# A nanobody against the helix-and-loop face of YedF

The binder covers a surface of YedF, a sulfurtransferase-like selenium metabolism protein from Anaerotalea alkaliphila, made up of the N-terminus, nearby loops, two helices and adjoining strands. All structures and outcomes here are computed, and none of these binders has been made or measured.

Target sequence: MGTIIVINNEGFGQGDAELGRKLLGAFLRKLWVRQDKPEAIILYNGGVKIAARGSDILDAVKGLESAGVDILACGTCVEHFGLQDSMAGARISNMEEISNRMMTAEKVVTV

Starting nanobody: DVQLQASGGGSVQAGGSLRLSCVASQNNIIFSTAGWYRQVPGSQRERVALIYSDNPDYAGSVEGRFTISRDNAKNSIYLQMNNLKPEDSAVYYCRAYGRRIYWGQGTQVTVSS

Backbone model:
Amino acid sequence: MGTIIVINNEGFGQGDAELGRKLLGAFLRKLWVRQDKPEAIILYNGGVKIAARGSDILDAVKGLESAGVDILACGTCVEHFGLQDSMAGARISNMEEISNRMMTAEKVVTV
Amino acid sequence: DVQLQASGGGSVQAGGSLRLSCVASQNNIIFSTAGWYRQVPGSQRERVALIYSDNPDYAGSVEGRFTISRDNAKNSIYLQMNNLKPEDSAVYYCRAYGRRIYWGQGTQVTVSS
């Protein structure tokens, strides 16, 4: 049982898109340096883009993954955005696995 | 604090098999995710296999050749590695999540051609 973090957009919060991307990067870099990391991070919709080549925060995604955080990217979303050959972080997952993780976690945090 | 002890590494020729074991020091820890990572010097650790509940996931490079399992009664996680290739050579680390991430010490796997 643990905390999972759901990222459903490439930005943190509704509003200014550029600010949202900056805030998401800052958030993930803070998670990267914490000892108490989430069990998993789930990416869907626009959120899958942060794990693709060219993402400004790919280093944080890969760092969290290397530190043992399980990072799942929605396969349908990856396909929709044409990112199959561009994904450089996260593992490809599906809605069956993602929904199970969301329903069995002790705490779900959507950002 | 929980300690994970990994074992089962060694040297084998390509095509061979090895079975890695990882044992937790405390009997009452319920692990929600457990798995195996590996690291080649100069690179970051990479995911090899994870299991959540009874659902395994494998890195593409090992799928069909490696099988992860766990025995909660023995607080153990296993990795059966078949049809080993030289590119599988690395230090293998077991990893588990209870309320935080726990890492074992590594066990060396060396596959010669």

Numbering runs sequentially along each chain, rather than following an antibody scheme. Each candidate mutates the current lead, initially the starting nanobody, and is compared with it.

## The binder's loops around target Glu39 and Gly68

What does p.Thr33Asn/p.Tyr97Thr do in CDR1 and CDR3? Predicted binding is greatly reduced. Asn33 still hydrogen-bonds to target Glu39, but without Thr33's backbone bond. Thr97 reaches only Glu39, whereas the tyrosine also covered target Gly2 and Pro38 and bonded to the Lys37 backbone. The smaller side chain probably leaves this patch underfilled, though either mutation could contribute.

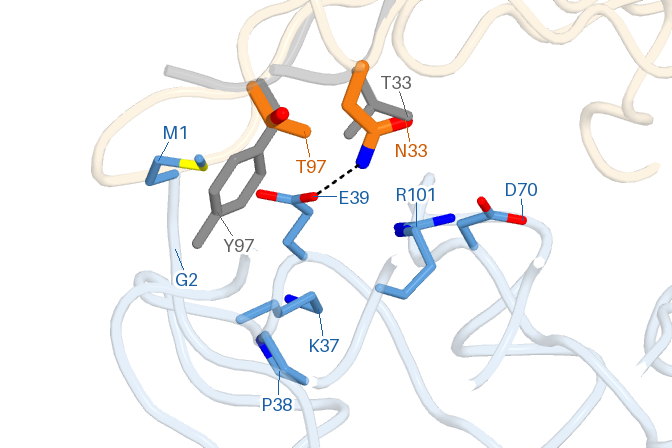
Close-up of p.Thr33Asn/p.Tyr97Thr near target Gly2, Pro38 and Glu39, with old side chains gray, new ones orange and target residues blue. Only one of the repeated predictions is pictured each time, with dashes for its possible hydrogen bonds; only those that persist from model to model count as bonds in the text.

How does p.Ser32Lys/p.Leu50Lys, in CDR1 and CDR2, fare? It is predicted to be strongly deleterious, and no reliable complex emerges. Ser32 hydrogen-bonds to target Glu39 and the Met1 backbone, and Leu50 lies against target Asp70. Lysines might seem suited to these acids, but may be too long here.

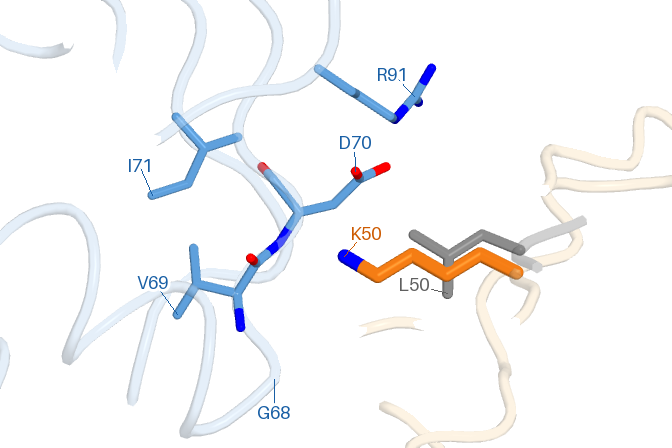
Close-up of p.Leu50Lys near target Asp70 and Arg91.

What follows from p.Arg95Leu/p.Ile101Ser in CDR3? The modelled interface deteriorates sharply, leaving the pose uncertain. Leucine cannot reproduce Arg95's hydrogen bond to the target Gly68 backbone, and serine offers little to replace Ile101's packing against target Lys37, Gly68 and Val69. Either loss could matter.

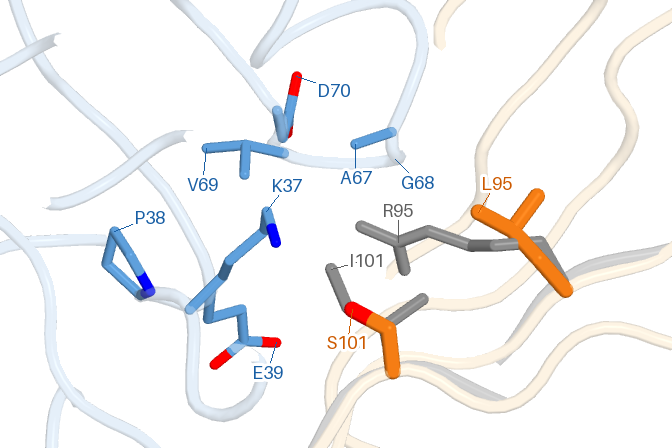
Close-up of p.Arg95Leu/p.Ile101Ser, overlaid on the lead's pose, near target Lys37, Gly68 and Val69.

What is the effect of p.Asp57Ser/p.Tyr97Phe in CDR2 and CDR3? Predicted binding is improved, and this becomes the current lead. Ser57 rests against target Arg91 without the aspartate's salt bridge. Phe97 keeps the ring's packing on target Gly2, Pro38 and Glu39 but gives up the bond to Lys37. Those polar contacts appear dispensable, although their loss does not explain the gain.

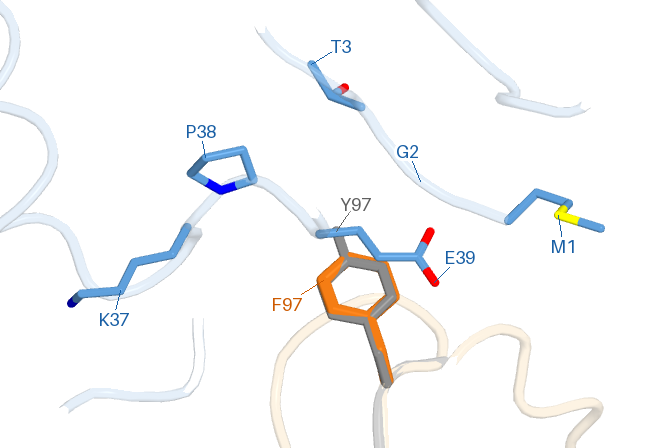
Close-up of p.Tyr97Phe near target Gly2, Lys37, Pro38 and Glu39.

How does the interface respond to p.Ser57Ala/p.Ile101Val? The pair is predicted to weaken binding severely, with no dependable pose. Alanine removes a hydroxyl beside target Arg91, and valine shortens the side chain lying on target Gly68 and Val69. The fit may be exacting at one or both sites.

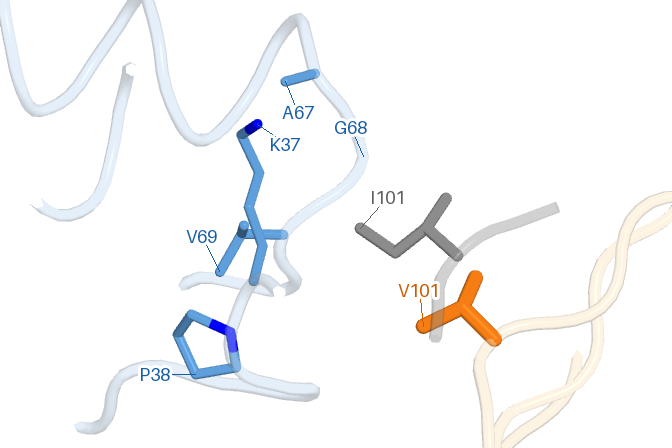
Close-up of p.Ile101Val near target Gly68 and Val69.

## CDR3 and the CDR1 edge

What happens with p.Gly98Lys/p.Arg99Asn in CDR3? It is predicted to be beneficial and is carried forward. Position 98 only grazes target Met1 before and after, position 99 makes no lasting contact, and the binder's Phe97 loses touch with target Pro38. The contacts do not account for the gain; a change in loop shape is one possibility.

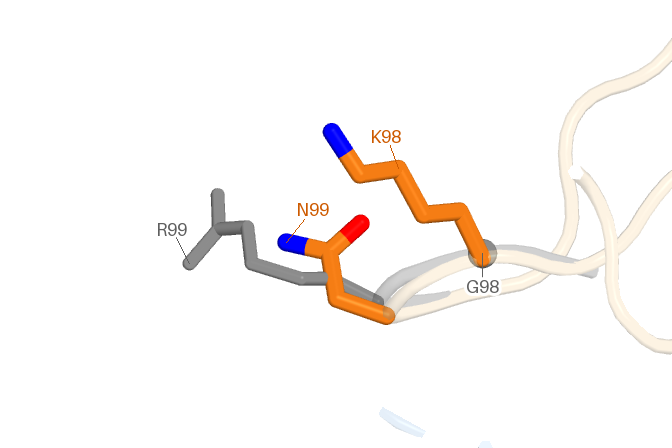
Close-up of p.Gly98Lys/p.Arg99Asn, with no target residue near enough to draw.

Where does p.Ser32Leu/p.Lys98Tyr leave the design? Predicted binding is much reduced. Leu32 lies against target Glu39 but lacks serine's hydrogen bond to it and its contact with target Met1. The binder's Thr33 also loses its backbone bond to Glu39. Tyr98, like the lysine, only brushes Met1, so suspicion falls mainly on position 32.

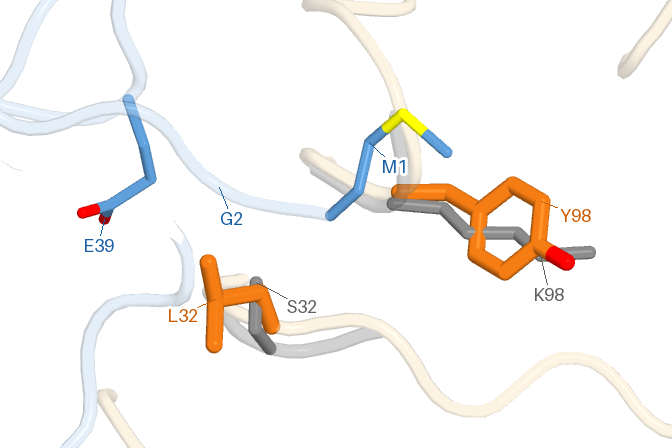
Close-up of p.Ser32Leu/p.Lys98Tyr near target Met1 and Glu39.

What comes of p.Ser32Phe/p.Leu50Arg? The combination is predicted to be very harmful, and its placement on the target is unresolved. Phenylalanine cannot supply serine's hydrogen bond to target Glu39. Arginine could in principle pair with target Asp70, but it also brings bulk and positive charge near target Arg91.

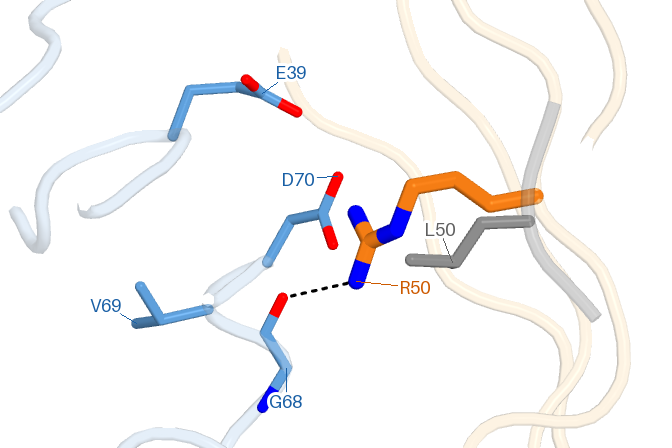
Close-up of p.Leu50Arg near target Glu39, Gly68 and Asp70.

What does p.Arg95Lys do by itself? It is predicted to strengthen binding and joins the current lead. Lysine preserves the hydrogen bond to the target Gly68 backbone, while the binder's framework Arg45 gains one to the target Ser66 backbone. The slimmer donor may let the framework settle more favorably.

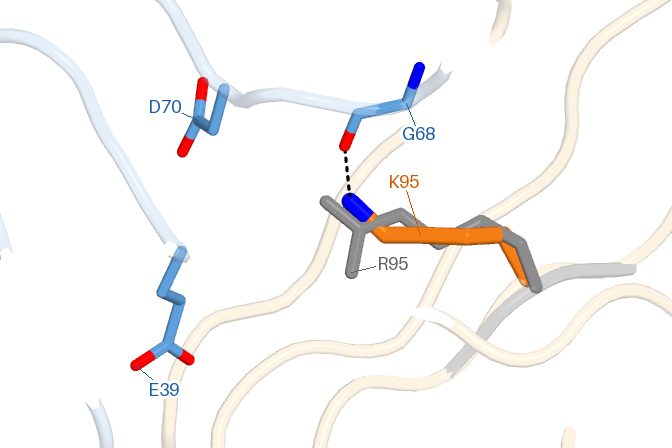
Close-up of p.Arg95Lys near target Glu39, Gly68 and Asp70.

And p.Ser32Met alone? Predicted binding is reduced. Methionine scarcely reaches target Glu39, giving up serine's hydrogen bond and its packing on target Met1. Elsewhere, the binder's Lys95 and Phe97 gain packing, but its Arg45 loses the new bond to target Ser66 and its Tyr52 leaves Met1. This isolated change suggests that a small hydroxyl suits position 32.

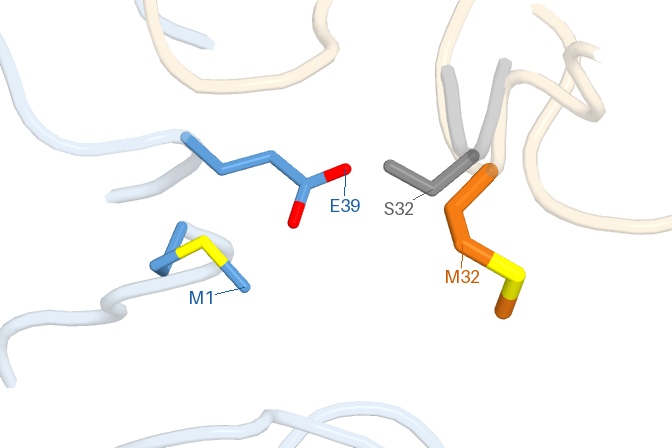
Close-up of p.Ser32Met near target Met1 and Glu39.

## CDR2 and the neighboring loops

How does p.Thr33Phe/p.Tyr52Asp perform? The modelled interface deteriorates drastically, with no trustworthy pose. Phenylalanine removes Thr33's hydroxyl beside target Glu39. Tyr52, in CDR2, packs against target Met1 and Arg101 and hydrogen-bonds to Thr104; aspartate complements the arginine's charge but is probably too short to take over these roles.

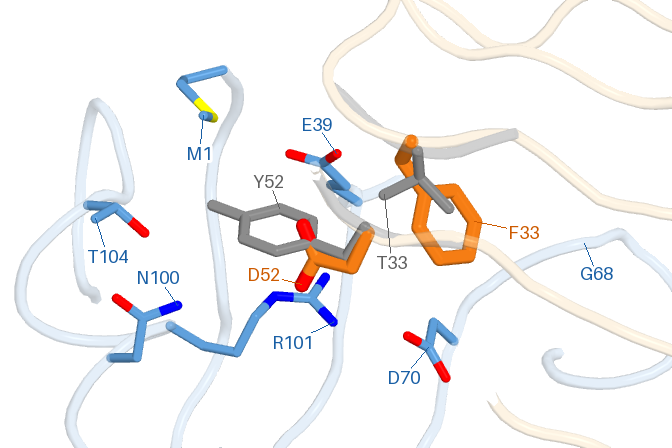
Close-up of p.Thr33Phe/p.Tyr52Asp, overlaid on the lead's pose, near target Glu39, Arg101 and Thr104.

What about p.Leu50Tyr/p.Ser57Glu, both in CDR2? Predicted binding is heavily reduced, and the complex cannot be modelled with confidence. Both side chains grow, one beside target Asp70 and the other beside target Arg91. Glutamate offers a possible salt bridge, but crowding may outweigh it.

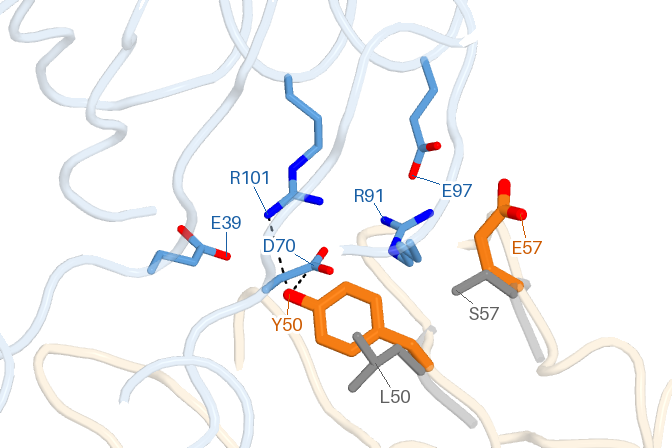
Close-up of p.Leu50Tyr/p.Ser57Glu near target Asp70 and Arg91.

What results from p.Ser32Asp/p.Tyr52Arg? The pair is predicted to be highly deleterious. Asp32 bonds to the target Met1 backbone but no longer to Glu39, a fellow acid. Arg52 keeps the bond to target Thr104 and forms a salt bridge with Glu39, yet sits near the like-charged target Arg101. The binder's Thr33 loses its packing and backbone bond to Glu39, and its Arg47 loses a salt bridge to target Glu65. The new ion pair seemingly cannot compensate.

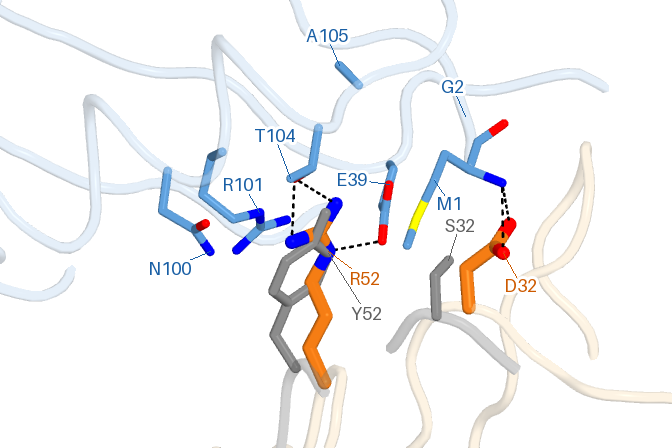
Close-up of p.Ser32Asp/p.Tyr52Arg near target Met1, Glu39, Arg101 and Thr104.

How does p.Ser32Met/p.Phe97Ala compare with the current lead? It is predicted to weaken binding greatly. Met32 touches target Met1 but cannot replace serine's bond to Glu39, and Ala97 all but abandons the ring's packing on target Gly2 and Glu39. Framework bonds to target Glu65 and Ser66 also lapse. Since p.Ser32Met alone costs less, removing the ring probably adds to the damage.

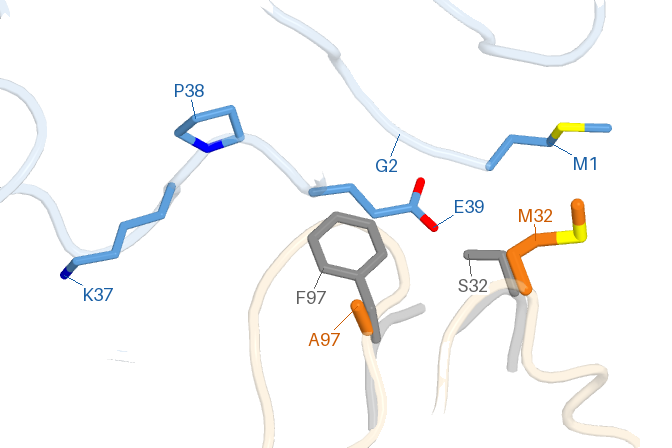
Close-up of p.Ser32Met/p.Phe97Ala near target Met1, Gly2 and Glu39.

What does p.Tyr52Asn/p.Phe97Trp bring? The modelled interface deteriorates markedly. Trp97 extends the packing to target Thr3 and Pro38 and bonds to the Lys37 backbone, and nearby CDR3 residues gain contacts too. However, Asn52 keeps only target Arg101, losing Met1 and Thr104, and the framework loses its bonds to target Glu65 and Ser66. The gains around CDR3 apparently do not offset these losses.

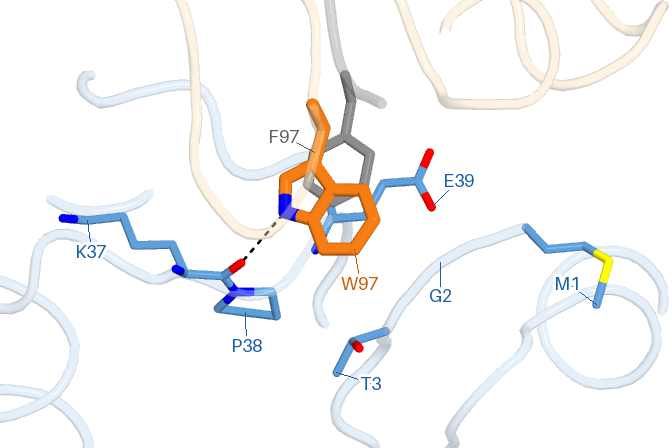
Close-up of p.Phe97Trp near target Gly2, Thr3, Lys37, Pro38 and Glu39.

What is the outcome of p.Thr33Ile/p.Tyr52Leu? It is predicted to be severely harmful, and no convincing pose is found. Both replacements can pack, but neither has the hydroxyl available for hydrogen bonding to target Glu39 or Thr104. Hydrophobic bulk alone seems insufficient for at least one of these sites.

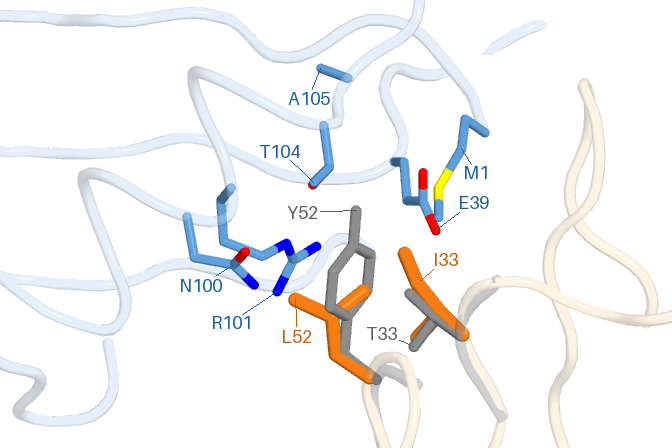
Close-up of p.Thr33Ile/p.Tyr52Leu, overlaid on the lead's pose, near target Glu39, Arg101 and Thr104.

## Around target Met1 and the Asp70 strand

What does p.Ser53Lys change in CDR2? Predicted binding is essentially unchanged, and the current lead stays. Lysine packs against target Met1, which serine only skims, while the binder's Tyr52 loses its own contact there. One contact appears to be traded for another.

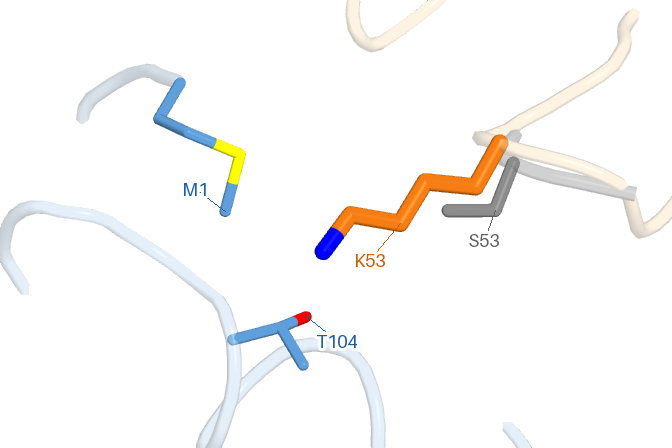
Close-up of p.Ser53Lys near target Met1 and Thr104.

How does p.Thr33Ser/p.Leu50Tyr fare? It is predicted to weaken binding substantially. Tyr50 still packs on target Asp70 and adds hydrogen bonds to it and to target Arg101. Ser33 keeps a hydrogen bond to target Glu39 but loses threonine's packing and backbone bond, and framework bonds to target Glu65 and Ser66 disappear. Threonine's methyl may help seat CDR1, or the larger tyrosine may shift the binder.

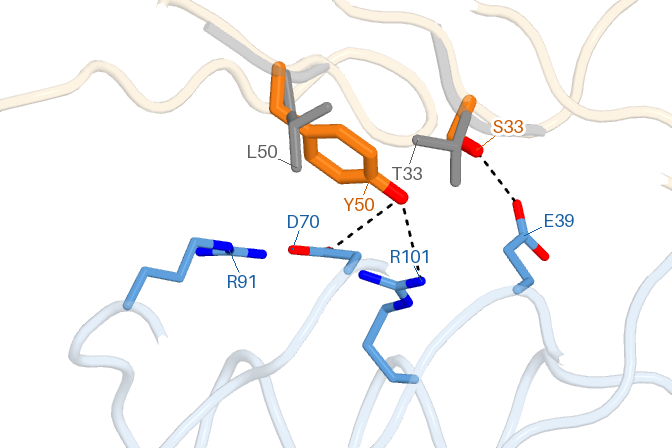
Close-up of p.Thr33Ser/p.Leu50Tyr near target Glu39, Asp70 and Arg101.

What follows from p.Leu50Gln/p.Phe97Lys? Predicted binding is steeply reduced, with the pose left in doubt. Flexible polar side chains replace the leucine against target Asp70 and the ring against target Gly2 and Glu39. Despite the neighboring acids, these sites may depend more on shape than on polar pairing.

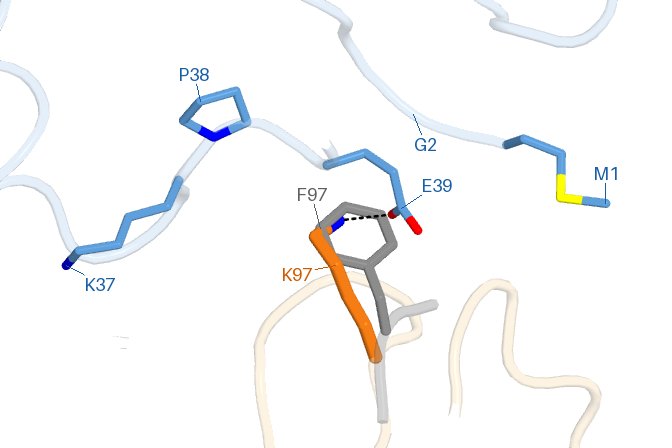
Close-up of p.Phe97Lys near target Gly2, Pro38 and Glu39.

## What the target asks of a binder

The best design carries p.Asp57Ser/p.Arg95Lys/p.Tyr97Phe/p.Gly98Lys/p.Arg99Asn. Its predicted binding is greatly improved over the start, and its interface is modelled with confidence.

Final nanobody: DVQLQASGGGSVQAGGSLRLSCVASQNNIIFSTAGWYRQVPGSQRERVALIYSDNPSYAGSVEGRFTISRDNAKNSIYLQMNNLKPEDSAVYYCKAFKNRIYWGQGTQVTVSS

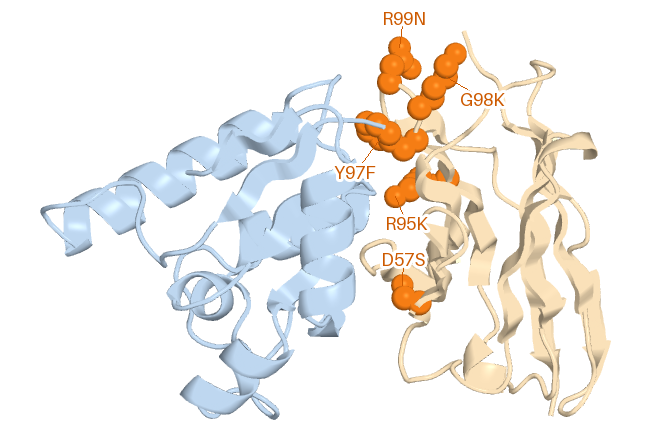
The whole final complex, with the target pale blue, the binder pale orange and side chains that differ from the start as orange spheres.

The predictions favor small hydroxyl side chains, Ser32 and Thr33, at target Glu39, with Phe97 covering that acid and target Gly2. They favor Tyr52 spanning target Met1, Arg101 and Thr104, Leu50 against target Asp70, and Ser57 beside target Arg91. At the target's Gly68 loop, they prefer Lys95 as a hydrogen-bond donor and Ile101 for packing.

The unmutated framework completes the modelled interface: Tyr37 and Trp103 lie on that same loop, Gln44 and Arg45 meet target Ser66, and Arg47 pairs with target Glu65. Binder position 53 tolerates lysine, while Lys98 and Asn99 are favored together despite making little contact.

The predictions argue against enlarging Ser32, removing the rings at 52 and 97, trimming Ile101, or adding a charge merely because the target has an opposite one nearby. Most of these preferences come from paired mutations, so the evidence for individual positions is clearest at 32, 53 and 95.